Scientist: The target is a bacterial DUF465 domain-containing protein, possibly just one domain of it: MDFLRPDIQDRLTKENFEFKKLLEEHRAADERLNYLRNKIRLSAKETIEEVELKKAKLRAKERIYHIVEEFKGRGQ

The starting nanobody, numbered sequentially along its chain, is: QVQLVESGGGLVQVGGSLRLSCVVSGSSFEISAVGWYRQAPGKRREMVADILPFGSTDYAGSVKGRFTISRDNAKKTSYLQMNNVKPEDTGVYYCRLTLGREYWGQGTQVTVSS

Predicted structure:
């Protein structure tokens, strides 16, 4: 996750199952999005999927950021 | 259009076993976390089990060791294996899928009788 310090990410992954869930969802969405963007042609369903994946990635990142800011605010 | 259909609920005796299924259509199931929740009458809906896209699981303490969540990405299905059921396991069981937002099924009733 490029926007996170590795030490914060490692600690939250072990301590916070919601964080781990969001991180896995973001990574999985990103991998699927990269696959779609490398195809020569997208079906109508895949075009819709690409839009939904971009939205899902953004929502996961926003929630990850919120958890990280709460973690930092608690001196952790 | 994302749809979740739970099945496998019913009447089961204390100490018995039951397997619930959640079939998902209309989305990329394999990249989504899947959860099972339950609600008894007059109580709040509570988490039972979660399974993440890469296979990590989490359980409510009250079901740990008795229930097992699994997923079959090829069939776009999650299973909740309920063993050694107790009266307090009675309730409506809901499947929950997340992919940037929440999707819920309509639920399946589980009733534990002695």
């Amino acid at each position: 996750m490029d926007f996170l310090r590795p030490d914060i990410q490692d600690r939250l992954t072990k301590e916070n199952f919601e964080f781990k869930k969001l991180l896995e969802e973001h990574r999985a969405a990103d991998e699927r999005l990269n696959y779609l963007r490398n195809k020569i042609r997208l079906s109508a369903k895949e075009t819709i999927e690409e839009v939904e994946l971009k939205k899902a990635k953004l929502r996961a990142k926003e929630r990850i950021y919120h958890i990280v800011e709460e973690f930092k605010g608690r001196g952790q | 259009q994302v749809q979740l259909v739970e099945s496998g609920g019913g009447l089961v005796q204390v100490g018995g076993s039951l397997r619930l299924s959640c079939v998902v259509s209309g989305s990329s199931f394999e990249i989504s976390a899947v959860g099972w929740y339950r609600q008894a009458p007059g109580k709040r809906r509570e988490m039972v089990a979660d399974i993440l896209p890469f296979g990590s699981t989490d359980y409510a303490g009250s079901v740990k060791g008795r229930f097992t969540i699994s997923r079959d990405n090829a069939k776009k299905t999650s299973y909740l294996q309920m063993n050694n059921v107790k009266p307090e396991d009675t309730g409506v069981y809901y499947c929950r899928l997340t992919l940037g937002r929440e999707y819920w099924g309509q639920g399946t009733q589980v009733t534990v009788s002695s």

Every structure here, and every gain, loss or tie, is computed rather than measured.

Which way does affinity move with the binder changes A33→Y and T57→I?

Colleague: Sharply downward, by prediction. A33 in CDR1 sits against target K21 and hydrogen-bonds to E25 through its backbone, while T57 in CDR2 only grazes F17. Tyrosine may crowd that close approach, but the candidate cannot be placed reliably, and neither change is tested alone.

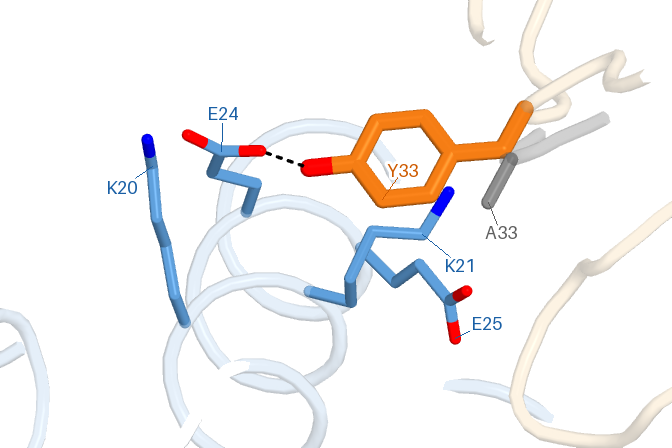
Binder A33→Y near target K21 and E25, with the old side chain gray, the new one orange and target residues blue. Throughout, dashed lines are the polar contacts of just the one model drawn; only those that persist from model to model count as bonds in the text.

Scientist: In the model, do D58→F and R101→T tighten or loosen the complex?

Colleague: They loosen it. D58 in CDR2 touches target F17, and R101 in CDR3 has no lasting partner. Pairing two aromatic rings sounds attractive, but no dependable arrangement emerges, so the contacts leave this loss unexplained.

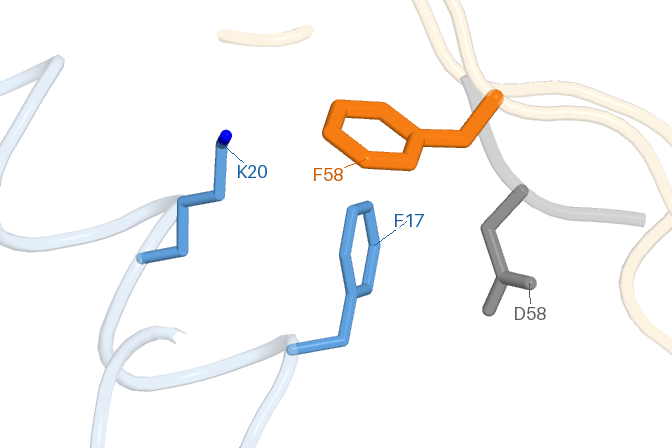
D58→F near target F17 and K20.

Scientist: Is the candidate with D50→V and T98→K better, worse or the same as the reference, our best design so far?

Colleague: Much worse, by prediction, with no clear binding position. D50 in CDR2 lies against target F17, and T98 in CDR3 hydrogen-bonds to E25. Lysine could pair with that glutamate, but adding a positive charge and removing a negative one may be unwelcome near target K21.

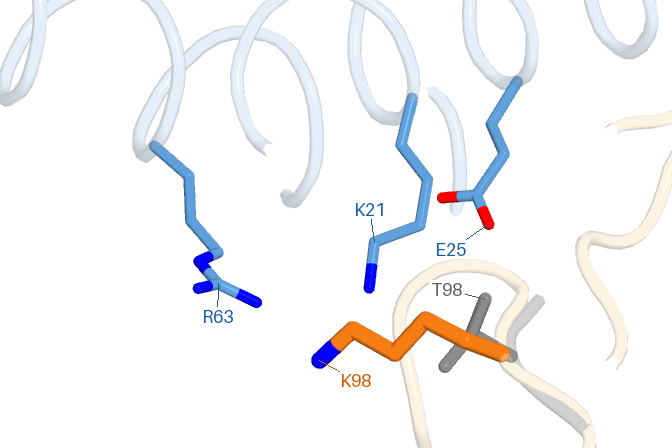
T98→K overlaid on the reference pose, near target K21, E25 and R63.

Scientist: Where do A33→R and L52→D take affinity?

Colleague: Far down, computationally, and the placement becomes uncertain. L52 in CDR2 rests against target F17, K20, K21 and E24. Aspartate would bring its charge near E24, while arginine might crowd and repel K21. Either could contribute.

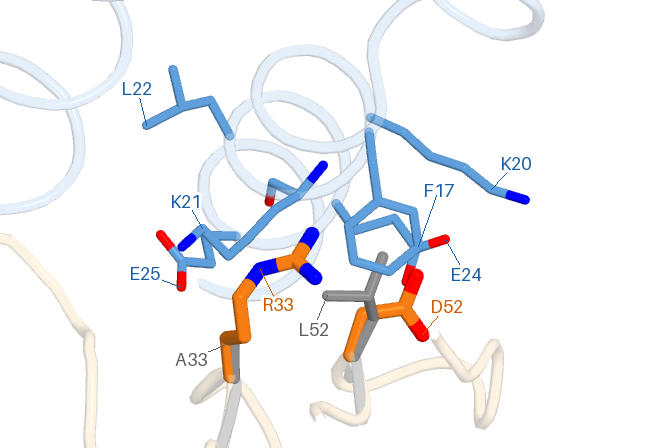
A33→R and L52→D overlaid on the reference pose, near target F17, K21, E24 and E25.

Scientist: Do D50→V and L99→R tighten or loosen the modelled complex?

Colleague: They loosen it greatly, leaving no trustworthy pose. L99 in CDR3 makes a nonpolar contact with target A56, which arginine may suit poorly. Both candidates carrying V50 fare badly, though each has a second change.

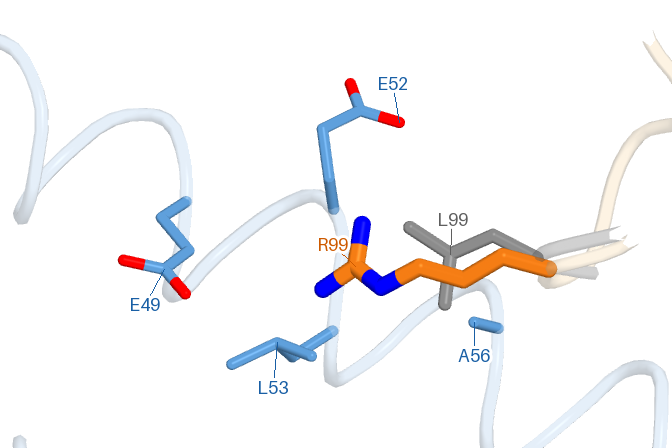
L99→R overlaid on the reference pose, near target E52, L53 and A56.

Scientist: How does F54→Y compare with the reference?

Colleague: Better, by prediction, so it becomes the reference. This CDR2 residue keeps its backbone hydrogen bond to target E24 and its contacts with E24 and A28, though it loses R27. Tyrosine adds hydrogen bonds to E31 and the backbone of A28, so its hydroxyl plausibly explains the gain.

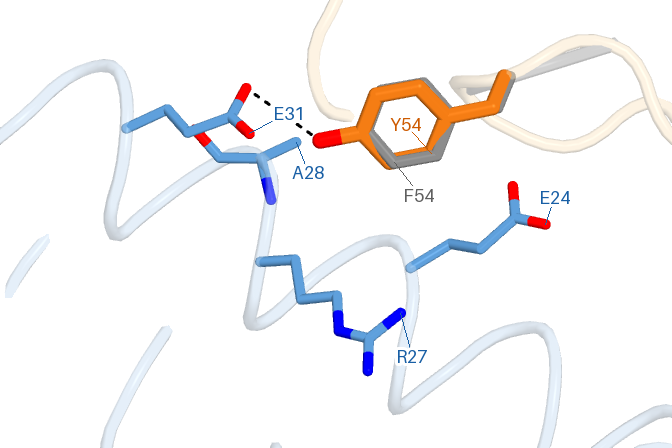
F54→Y near target E24, R27, A28 and E31.

Scientist: Which direction does affinity go with Y54→R and D58→G?

Colleague: Steeply downward, in the model. Arginine gives up the ring lying against target E24 and A28, and glycine removes the side chain touching F17. Both losses could matter, but the pose is too uncertain to say.

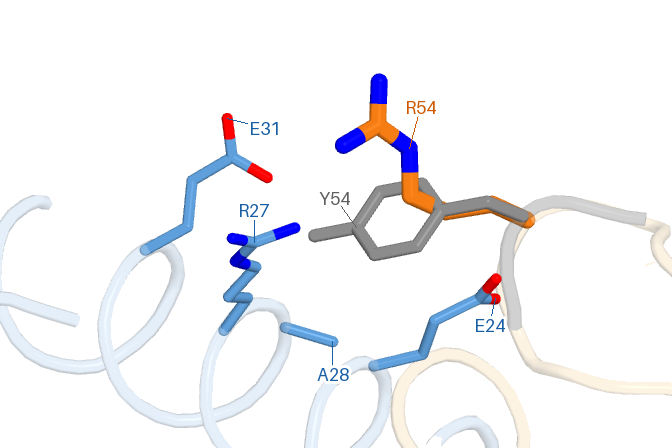
Y54→R near target E24, R27, A28 and E31.

Scientist: Does I31→F tighten or loosen the modelled complex?

Colleague: Neither; it is about the same, so I31 stays. In CDR1, isoleucine touches target A28, A29 and L53. Phenylalanine keeps A28 and trades the others for R32, apparently an even exchange.

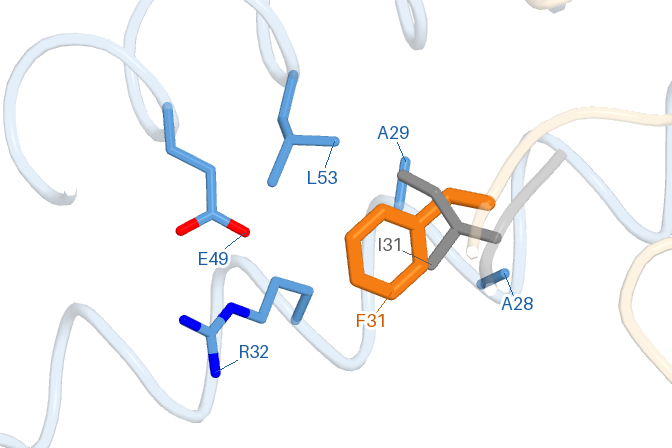
I31→F near target A28, A29, R32 and L53.

Scientist: Are S28→H and L52→F better, worse or the same for binding?

Colleague: Predicted to be far worse, with no settled placement. S28 in CDR1 hydrogen-bonds to target E49, and histidine may not reproduce that geometry. Phenylalanine may also be too bulky for leucine's place against target F17, K20, K21 and E24.

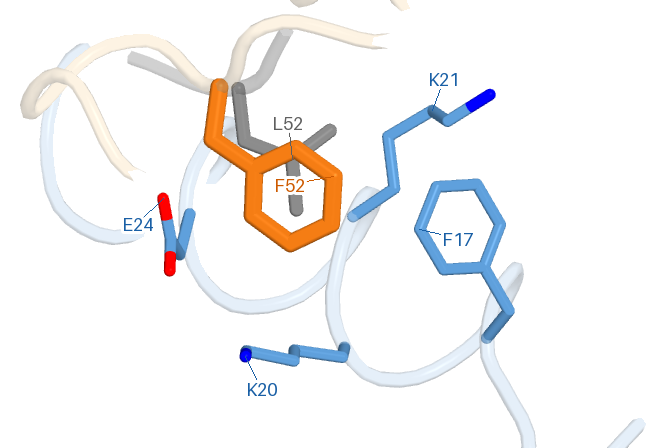
L52→F near target F17, K20, K21 and E24.

Scientist: How does affinity move with I31→N and S56→E?

Colleague: The estimate drops heavily, and the pose is unresolved. Asparagine puts a polar group against the nonpolar target patch of A28, A29 and L53. S56 in CDR2 hydrogen-bonds to target K20; glutamate could pair with that lysine but might be repelled by nearby E24.

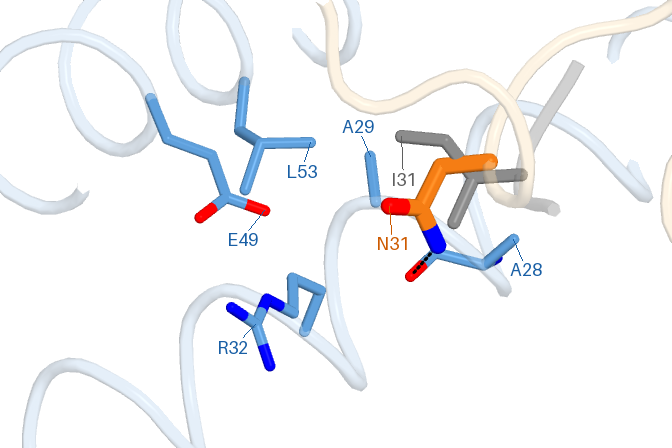
I31→N near target A28, A29 and L53.

Scientist: Is the modelled complex tighter or looser with Y54→F and G100→L?

Colleague: Tighter, and both changes carry forward. Position 54 loses its hydrogen bonds to target E31 and A28. In CDR3, G100 only brushes target A56 and R59, whereas leucine lies against K55 and hydrogen-bonds to R59 through its backbone. Those new contacts are the likelier source of the gain, though L100 is not tested alone.

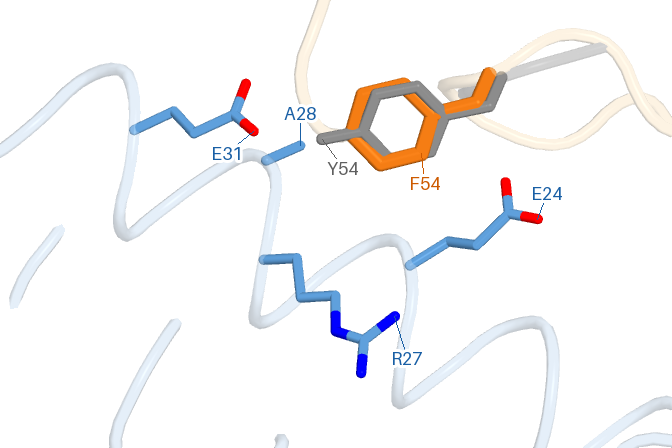
Y54→F near target E24, A28 and E31.

Scientist: How do P53→D and F54→I compare with the reference?

Colleague: Far worse, by prediction, without a credible pose. P53 in CDR2 nestles against target E24 and E25, where aspartate would probably be repelled. Isoleucine also replaces the flat ring against E24 and A28 with a branched shape.

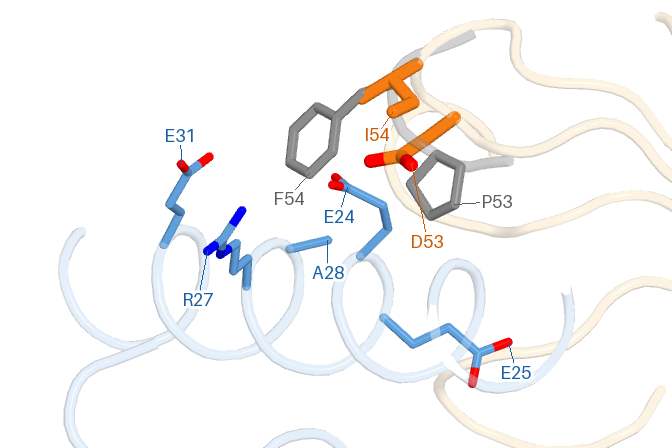
P53→D and F54→I near target E24, E25 and A28.

Scientist: Which way does affinity shift with L52→A and D58→N?

Colleague: Upward, computationally, making this the reference. Alanine keeps target K21 and E24 but gives up F17 and K20, while N58 still touches F17. Binder D50 gains a salt bridge to K21, and binder S56 now leans on K20 and hydrogen-bonds to E24. A smaller residue at 52 may let its neighbours settle closer, but the credit belongs to the pair.

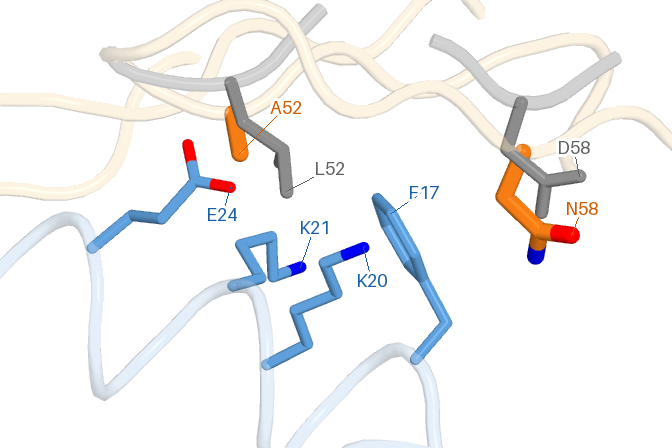
L52→A and D58→N near target F17, K20, K21 and E24.

Scientist: On this reference, does F54→Y tighten or loosen the modelled complex?

Colleague: Neither to speak of, so F54 stays. Tyrosine again hydrogen-bonds to target E31 and the backbone of A28, this time keeping R27. The contacts don't explain why the earlier benefit disappears; it seems to depend on the rest of the binder.

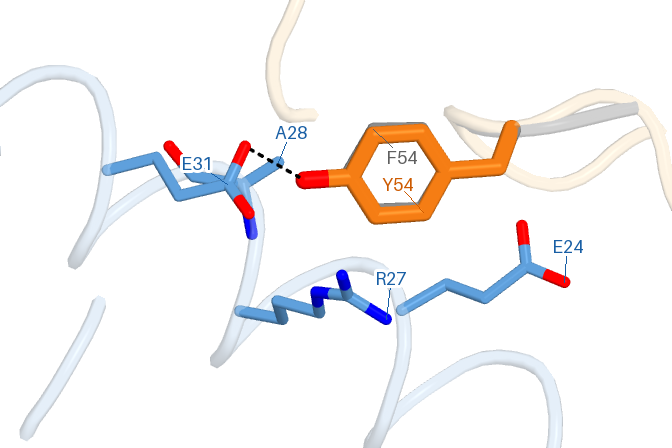
F54→Y near target E24, R27, A28 and E31.

Scientist: Are G55→W and T98→I better, worse or the same?

Colleague: Much worse, in the model, which cannot place this candidate firmly. G55 in CDR2 skims target E24, and T98 now only lightly meets E25, R59 and R63. Tryptophan may distort a turn that needs glycine, and isoleucine removes a hydroxyl in charged surroundings.

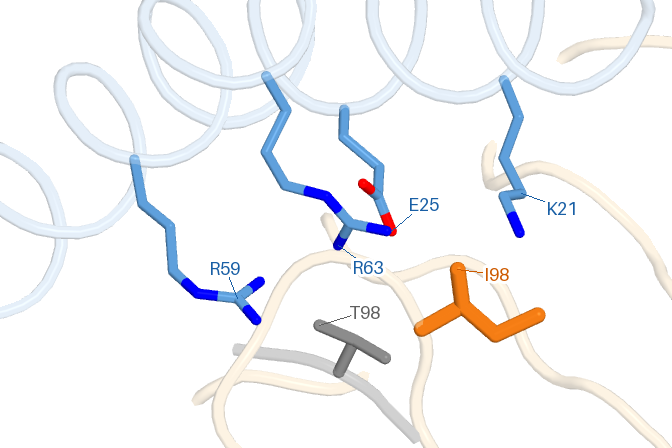
T98→I overlaid on the reference pose, near target E25, R59 and R63.

Scientist: Where does affinity go with P53→I and T57→N?

Colleague: A long way down, by prediction. Isoleucine keeps target E24 and E25 and adds a backbone hydrogen bond to E24, but loses A28. N57, like threonine, only grazes F17. Elsewhere, binder I31 loses target A29 and L53, A52 trades E24 for F17, and L100 picks up L53. This suggests the binder shifts to a poorer fit.

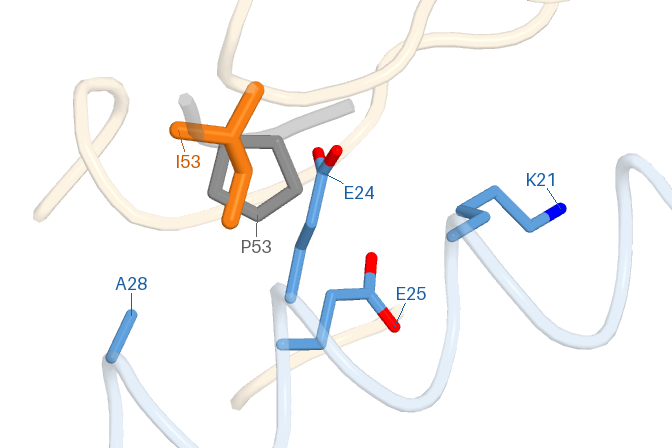
P53→I near target E24, E25 and A28.

Scientist: Does P53→S alone tighten or loosen the modelled complex?

Colleague: It loosens it greatly. Serine also gains the backbone hydrogen bond to target E24, which proline cannot donate, but loses E25 and A28. Every replacement here fares badly, so proline's rigid ring probably supplies a fit that the extra bond cannot make up for.

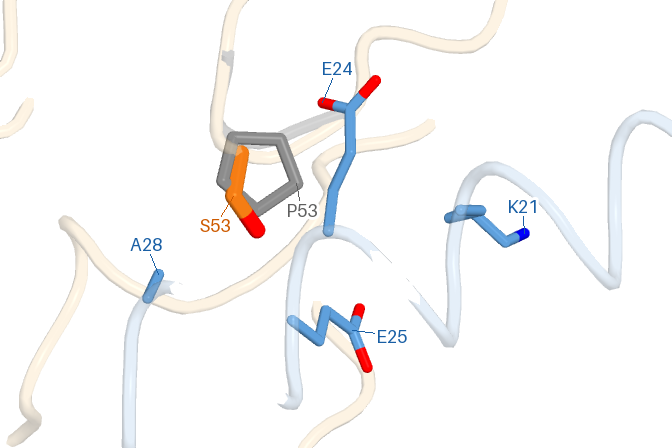
P53→S near target E24, E25 and A28.

Scientist: Which design comes out best overall?

Colleague: The one carrying L52→A, D58→N and G100→L: QVQLVESGGGLVQVGGSLRLSCVVSGSSFEISAVGWYRQAPGKRREMVADIAPFGSTNYAGSVKGRFTISRDNAKKTSYLQMNNVKPEDTGVYYCRLTLLREYWGQGTQVTVSS

It is predicted to bind far better than the start, with moderate confidence in the interface.

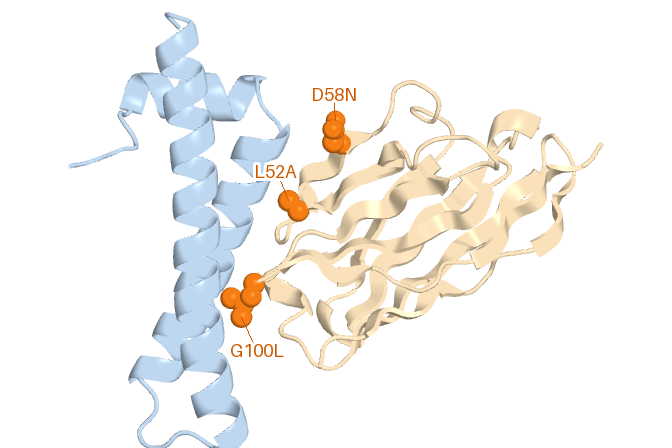
The whole final complex, with the target pale blue, the binder pale orange and side chains that differ from the start as orange spheres.

Scientist: What does this target want from a binder?

Colleague: The predictions favor a close fit to its helical surface, led by CDR2. Against target E24 to A28, they favor proline at 53 and an aromatic ring at 54, either phenylalanine or tyrosine. Around target F17, K20, K21 and E24, they favor compact A52 together with neutral N58, with D50 and S56 supplying a salt bridge and hydrogen bonds.

In CDR1, a hydrophobic residue at 31 covers target A28, and small A33 sits close to K21 and E25. In CDR3, L100 meets target K55, while the backbone of L99 hydrogen-bonds to R59.

The clearest thing to avoid is replacing P53. The predictions also disfavor bulk at 33, 52 or 55, new charges beside like-charged target residues, and losing D50 or the ring at 54, though these warnings rest on paired changes.